User: The target is a hemerythrin-like domain-containing protein from Candidatus Woesearchaeota.

Target sequence: MDDLIDTLRQQHWDIRSSCDALDKFCKSGLSDNGSIEKWMGEQSNIIFHLKHFKKILLSHCKLEDAELYPILFKAKDKRLRETSEKYANEIKLISKRVLSFFETYTHLKVDDLSQNEDFKLNLNTVITIIKKRIDIEESELFPLYSKVKK

Starting minibinder: MATPRDVAKEILEEILDALDKAEEYGDDEALEEAKNELKIIVYALLSGNDVLTPEEFEASKEELEKYRNALKEDISIEEAKEIVKAILSKL

Computed backbone of the complex, before any changes:
């Protein structure tokens, strides 16, 4: 198996694991909240996991932009080039939506994120989009790369 | 891959850089933002997340609680940088 594809699949595993951890935060309040210290700890932990998710996702996209797409864009097969360009354009749109989500929810706030229904809805949307995208990358994009490298 | 520990290290390095720049340009808003980011990471570490092992957490808990309490006050840039560097040294 190609060394780049192995790395990208490991990043997909890490992204899926981060999505699963964040999905658990959608289930509701984490504890009683009679203490400001406990509330601050819980909110800060959610924000930290969002920052972790953001960093691993952006690192993955950066690797694809640097190592995967340049090879696909230079393939001799025109259909392959067009398909690859379509996927590259789609991830740009997804990235904009995901970055906007992070800008909204990674700052310290007075509201409890675990009980914020807008946050939960938006987080679930982002997680769904990302999981679907990495499934498509594995089933459709990575095989194209392997084909070109032969 | 970036572990939670690796990400915490990167965040702390970014905070240190932000504190340096806020000091250089006299940017009070950037300074307060960097202090808030530091507050977030200290509170997250104290919540028992995956950054520190249980052994590391127990060894560091009292020190981290001291940093949390200090960050509730209007601390100097120098004090904030010392906190960042101290936490980085554990990672």
């Amino acid at each position: 198996m190609d060394d780049l594809i192995d790395t990208l699949r490991q990043q997909h595993w890490d992204i899926r694991s981060s999505c699963d951890a964040l999905d658990k935060f959608c289930k509701s309040g984490l504890s009683d909240n009679g203490s400001i210290e406990k509330w601050m700890g819980e909110q800060s932990n959610i924000i930290f996991h969002l920052k972790h998710f953001k960093k691993i996702l952006l690192s993955h996209c950066k690797l694809e932009d640097a190592e995967l797409y340049p090879i696909l864009f230079k393939a001799k097969d025109k259909r392959l080039r067009e398909t690859s360009e379509k996927y590259a354009n789609e991830i740009k749109l997804i990235s904009k939506r995901v970055l906007s989500f992070f800008e909204t929810y990674t700052h310290l706030k007075v509201d409890d994120l675990s009980q914020n229904e807008d946050f939960k809805l938006n987080l679930n949307t982002v997680i769904t989009i990302i999981k679907k995208r990495i499934d498509i990358e594995e089933s459709e994009l990575f095989p194209l790369y392997s084909k070109v490298k032969k | 891959m970036a572990t939670p520990r690796d990400v915490a290290k990167e965040i702390l390095e970014e905070i240190l850089d932000a504190l340096d720049k806020a000091e250089e340009y006299g940017d009070d808003e950037a300074l307060e933002e960097a202090k808030n980011e530091l507050k977030i990471i200290v509170y997250a570490l104290l919540s028992g997340n995956d950054v520190l092992t249980p052994e590391e957490f127990e060894a560091s808990k009292e020190e981290l609680e001291k940093y949390r309490n200090a960050l509730k006050e209007d601390i100097s840039i120098e004090e904030a940088k010392e906190i960042v560097k101290a936490i980085l040294s554990k990672l």

Advisor: Every structure and outcome here is a computed prediction, with no binding measurements behind it.

User: What does p.Ala44Pro do to the binder?

Advisor: Ala44, in helix 2, rests against target Ser44 and Phe48. The variant is expected to be a much weaker binder. No reliable complex emerges, probably because proline lacks the backbone NH that the helix needs.

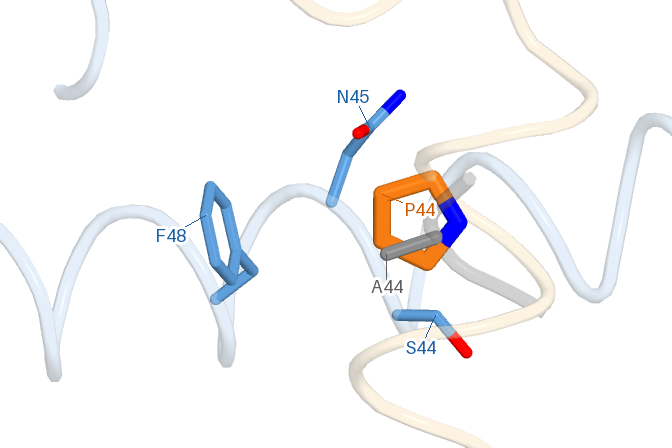
p.Ala44Pro near target Ser44, Asn45 and Phe48, with the old side chain gray, the new one orange and the target blue. These views use one predicted model apiece and draw its polar contacts as dashes; the discussion ignores those that don't recur across predictions.

User: And p.Ile11Val/p.Glu14Asn/p.Tyr43Glu?

Advisor: In helix 1, Ile11 contacts target Phe48 and Lys51, and Glu14 pairs with target Lys55. Tyr43, in helix 2, hydrogen-bonds to target Glu37 and covers Met40 and Gly41. Much weaker binding is expected, with no dependable placement. Glu43 might repel target Glu37, but the three replacements cannot be separated.

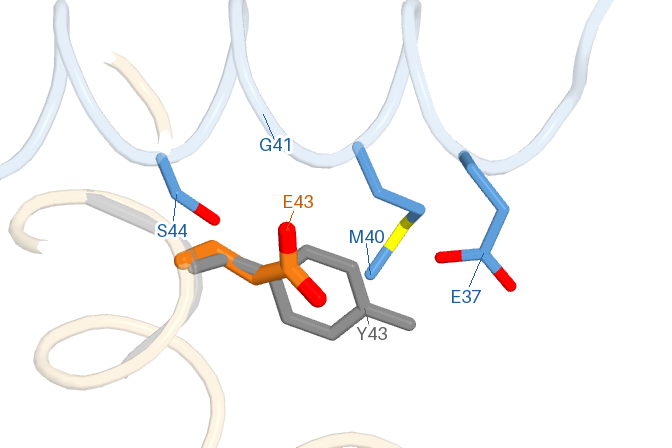
p.Tyr43Glu, overlaid on the earlier pose, with target Glu37, Met40, Gly41 and Ser44.

User: What about p.Pro4Ile?

Advisor: Pro4 sits early in helix 1, against target Phe48 and His52. This is expected to be a weaker binder. Isoleucine also reaches target His49, but the Glu14 salt bridge and Tyr43 hydrogen bond disappear, suggesting that the binder shifts.

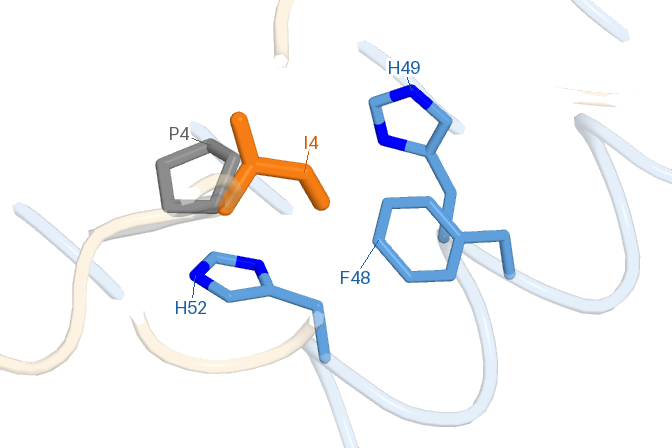
p.Pro4Ile with target Phe48, His49 and His52.

User: How does p.Ile41Met fare?

Advisor: Ile41, in helix 2, leans on target Phe48. The variant is expected to be a stronger binder and becomes the running best. Methionine keeps that contact, while binder Asn49 reaches the same ring and binder Ser47 hydrogen-bonds to the backbone of target Gly41. A flexible, unbranched side chain may let the helix settle better.

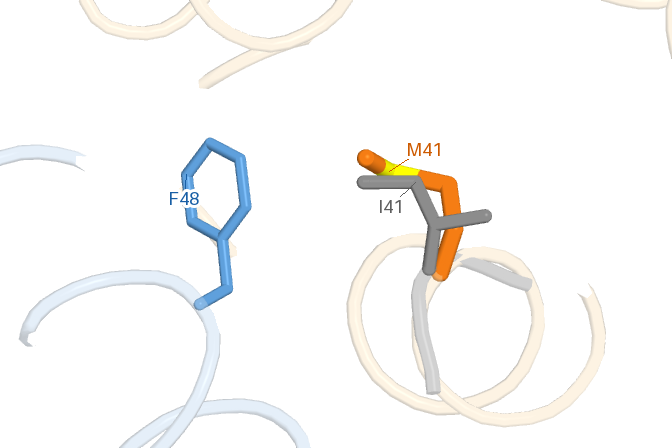
p.Ile41Met with target Phe48.

User: On that design, what about p.Ile11Leu/p.Asn36His/p.Ala44Ser?

Advisor: Ile11 now contacts target Phe48, Lys51 and Lys55. Asn36, in helix 2, grazes target Leu108 and Lys109, and Ala44 meets target Ser44 and Phe48. Predicted binding is about unchanged, so the running best stays. Leu11 keeps the same partners, His36 brushes only Lys109, and the new serine loses Phe48. Together, they seem tolerated.

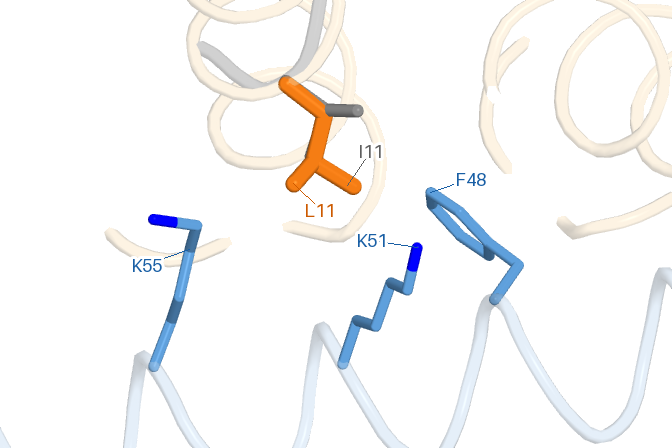
p.Ile11Leu with target Phe48, Lys51 and Lys55.

User: And p.Glu33Tyr?

Advisor: Glu33, in helix 2, has no lasting contact with the target. A comparable binder is expected. Tyrosine finds no steady partner either, which probably explains why.

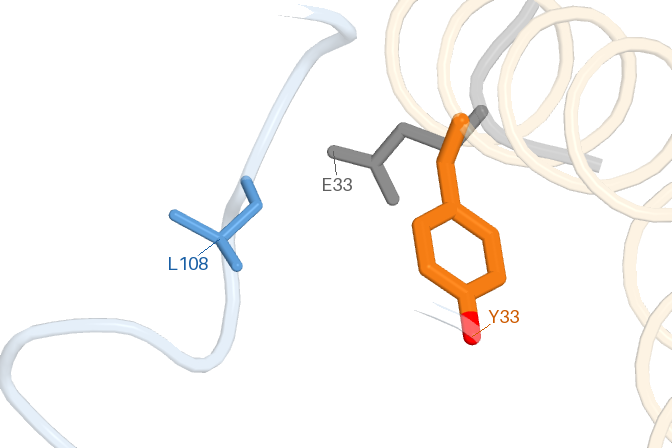
p.Glu33Tyr with target Leu108.

User: What happens with p.Ala2Pro?

Advisor: Ala2, in the N-terminal loop, touches target Ile56 and hydrogen-bonds through its backbone to target His52. A stronger binder is expected, and this becomes the running best. Proline keeps both and adds target Lys55 and Ser59, while binder Met1 moves onto target Gln11, Ile15 and Ile56. The ring may hold the loop in a useful shape.

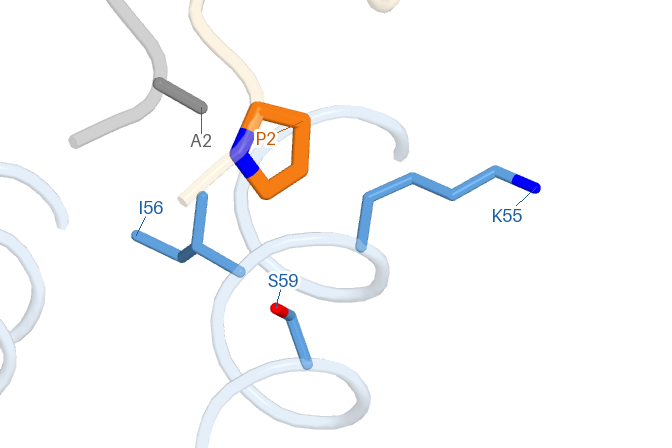
p.Ala2Pro with target Lys55, Ile56 and Ser59.

User: What about p.Ile11Leu/p.Tyr43Phe/p.Ala44Phe?

Advisor: Ile11 contacts target Phe48 and Lys51, Tyr43 bonds to target Glu37 and covers Met40 and Gly41, and Ala44 touches target Ser44. The combination is expected to be a weaker binder. Leu11 keeps its partners and Phe44 adds target Asn45 and Phe48, but Phe43 loses the hydrogen bond and Gly41. The missing hydroxyl or the added bulk could be responsible.

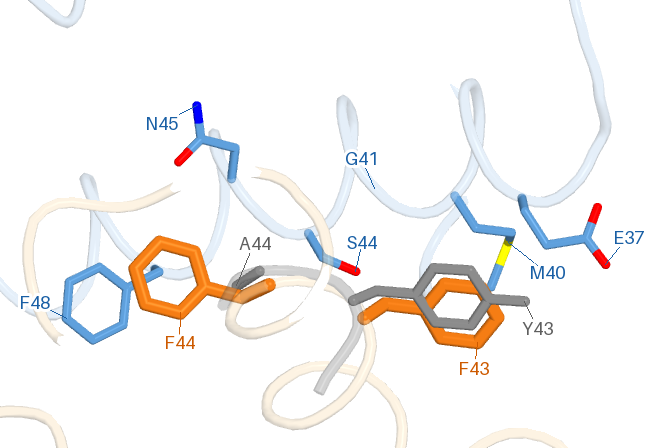
p.Tyr43Phe/p.Ala44Phe with target Glu37, Met40, Gly41, Ser44, Asn45 and Phe48.

User: And p.Ala44Met alone?

Advisor: In the running best, Ala44 touches only target Ser44. The variant is expected to be neither a stronger nor a weaker binder. Methionine reaches target Asn45 and Phe48, but binder Asn49 leaves Phe48, so gain and loss may cancel.

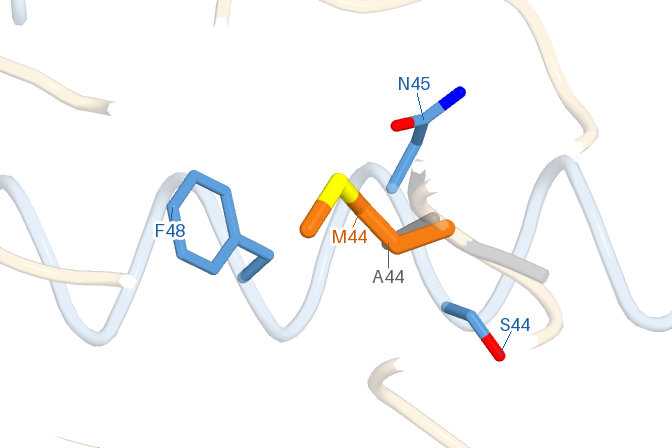
p.Ala44Met with target Ser44, Asn45 and Phe48.

User: What does p.Ala8Pro do?

Advisor: Ala8, within helix 1, faces target Phe48. Expect a much weaker binder. Proline still touches the ring, but Pro2 loses its bond to target His52, and Met1 leaves target Ile15 and Ile56. A distorted helix plausibly displaces the N-terminus.

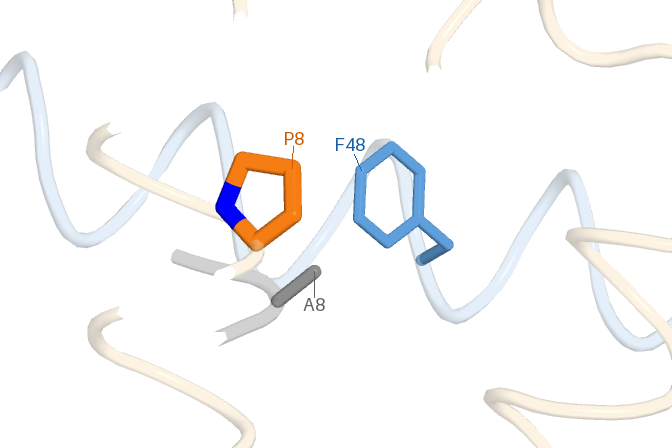
p.Ala8Pro with target Phe48.

User: How about p.Met1Ser/p.Ser47Thr/p.Gly48Ser?

Advisor: Met1 lies against target Gln11, Ile15 and Ile56. Ser47, in helix 2, touches target Gly41 and Asn45, while Gly48, in the following loop, has no steady partner. This is expected to be a stronger binder, and all three carry into the running best.

Ser1 hydrogen-bonds to target Asp14 through backbone and side chain, Thr47 bonds to the backbone of target Gly41, and Ser48 skims target Asn45 and His49. Binder Asp50 also gains a bond to His49. These polar contacts may explain the gain, though no single replacement can be credited.

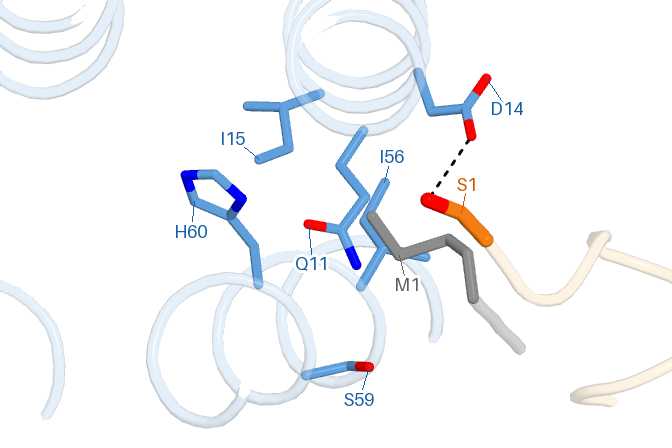
p.Met1Ser with target Gln11, Asp14, Ile15, Ile56, Ser59 and His60.

User: And p.Glu37Leu?

Advisor: The binder's Glu37, in helix 2, forms a salt bridge with target Lys51. The replacement is expected to make a far weaker binder. The complex has no convincing arrangement, likely because leucine leaves that lysine without its charged partner.

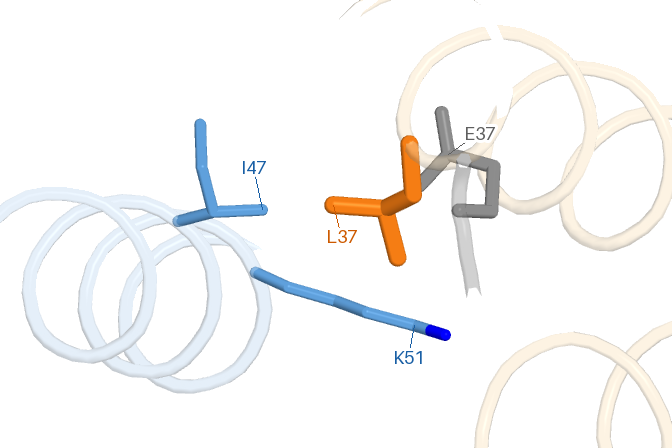
p.Glu37Leu with target Ile47 and Lys51.

User: What about p.Pro4Leu?

Advisor: Pro4 still rests on target Phe48 and His52. Predicted binding stays about level. Leucine adds target His49, as isoleucine did, but without losses elsewhere. Branching farther from the backbone may suit the helix better, although the two were tried in different designs.

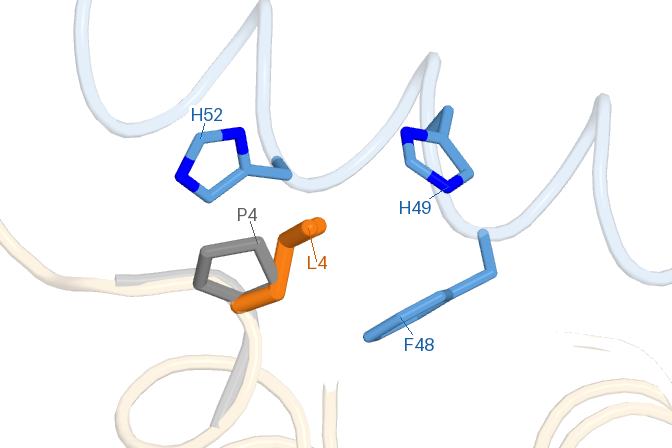
p.Pro4Leu with target Phe48, His49 and His52.

User: How does p.Tyr43Arg do?

Advisor: Tyr43 bonds to target Glu37 and lies across Met40 and Gly41. A much weaker binder is expected. Arginine could in principle pair with that glutamate, yet touches only target Ser44. The site seems to need a flat ring with a well-placed hydroxyl.

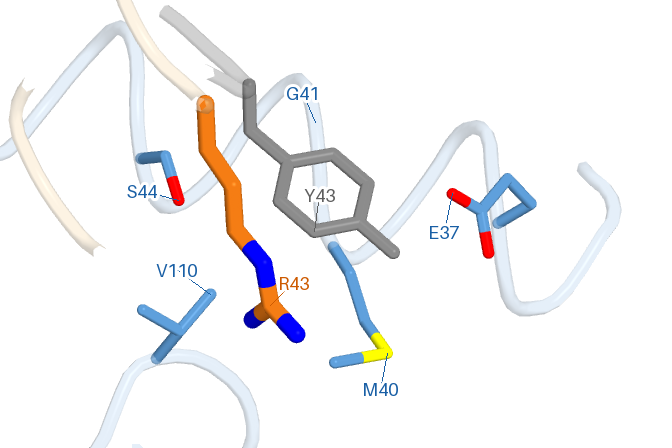
p.Tyr43Arg with target Glu37, Met40, Gly41, Ser44 and Val110.

User: And p.Val51Ile?

Advisor: Val51, in the loop after helix 2, contacts target Phe48. The variant is expected to be an equivalent binder. Isoleucine touches the same ring, and its extra carbon apparently adds little.

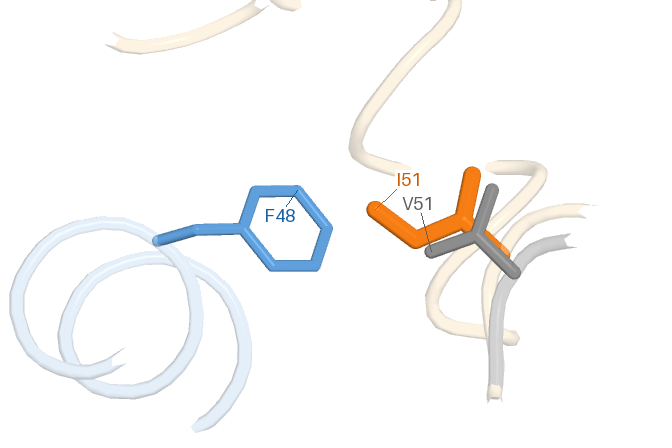
p.Val51Ile with target Phe48.

User: What about p.Tyr43His/p.Thr47Ser/p.Arg68Ser?

Advisor: Tyr43 and Arg68, from helix 3, both engage target Glu37, while Thr47 meets target Gly41 and Asn45. This is expected to be a weaker binder. His43 retains only target Met40, Ser47 keeps the Gly41 bond but loses Asn45, and Ser68 has no steady contact. Stripping partners from target Glu37 is a plausible cause, though not an isolated one.

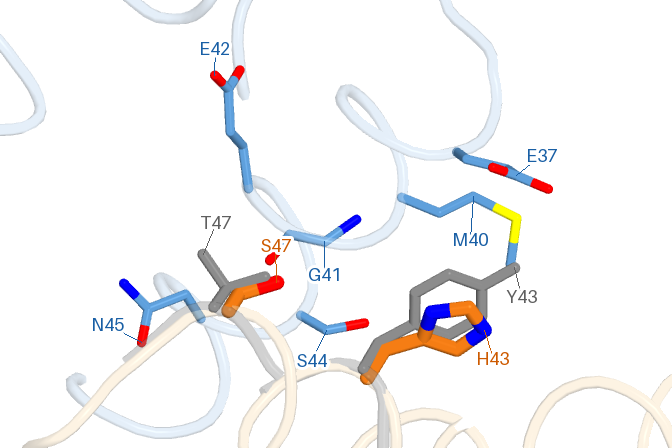
p.Tyr43His/p.Thr47Ser with target Glu37, Met40, Gly41, Glu42, Ser44 and Asn45.

User: Which design is best overall?

Advisor: The one carrying p.Met1Ser/p.Ala2Pro/p.Ile41Met/p.Ser47Thr/p.Gly48Ser. It is expected to be a much stronger binder than the start, with a confidently predicted interface.

Final sequence: SPTPRDVAKEILEEILDALDKAEEYGDDEALEEAKNELKIMVYALLTSNDVLTPEEFEASKEELEKYRNALKEDISIEEAKEIVKAILSKL

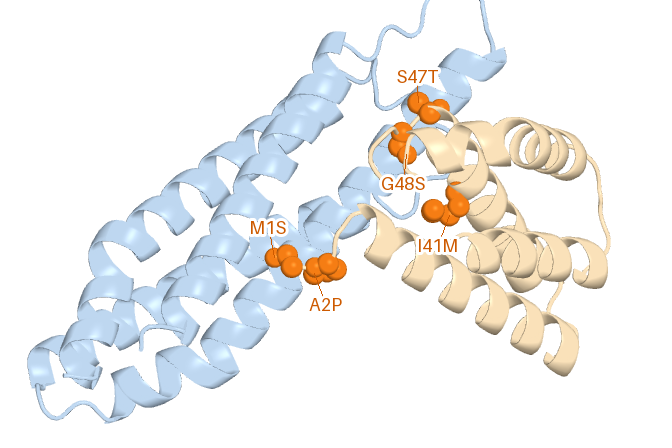
The final complex, with the target pale blue, the binder pale orange and side chains that differ from the start as orange spheres.

User: What does this target want from a binder?

Advisor: The predictions favor nonpolar side chains around target Phe48, supplied by binder Pro4, Ala8, Ile11, Met41, Ala44 and Val51. Methionine is preferred to isoleucine at 41, while enlarging 4, 44 or 51 brings no predicted gain.

Around that core, they favor complementary charges: binder Glu37 for target Lys51, Glu10 for target Lys55, and Arg68 and Lys72 for target Glu37. Tyrosine is preferred at 43, since every variant replacing it fares worse. Proline suits loop position 2, and small hydroxyl side chains at 1 and 47 bond to target Asp14 and Gly41.

The predictions argue against proline at helical positions 8 and 44, isoleucine at 4, and trading the charge at binder position 37 for a hydrophobic side chain.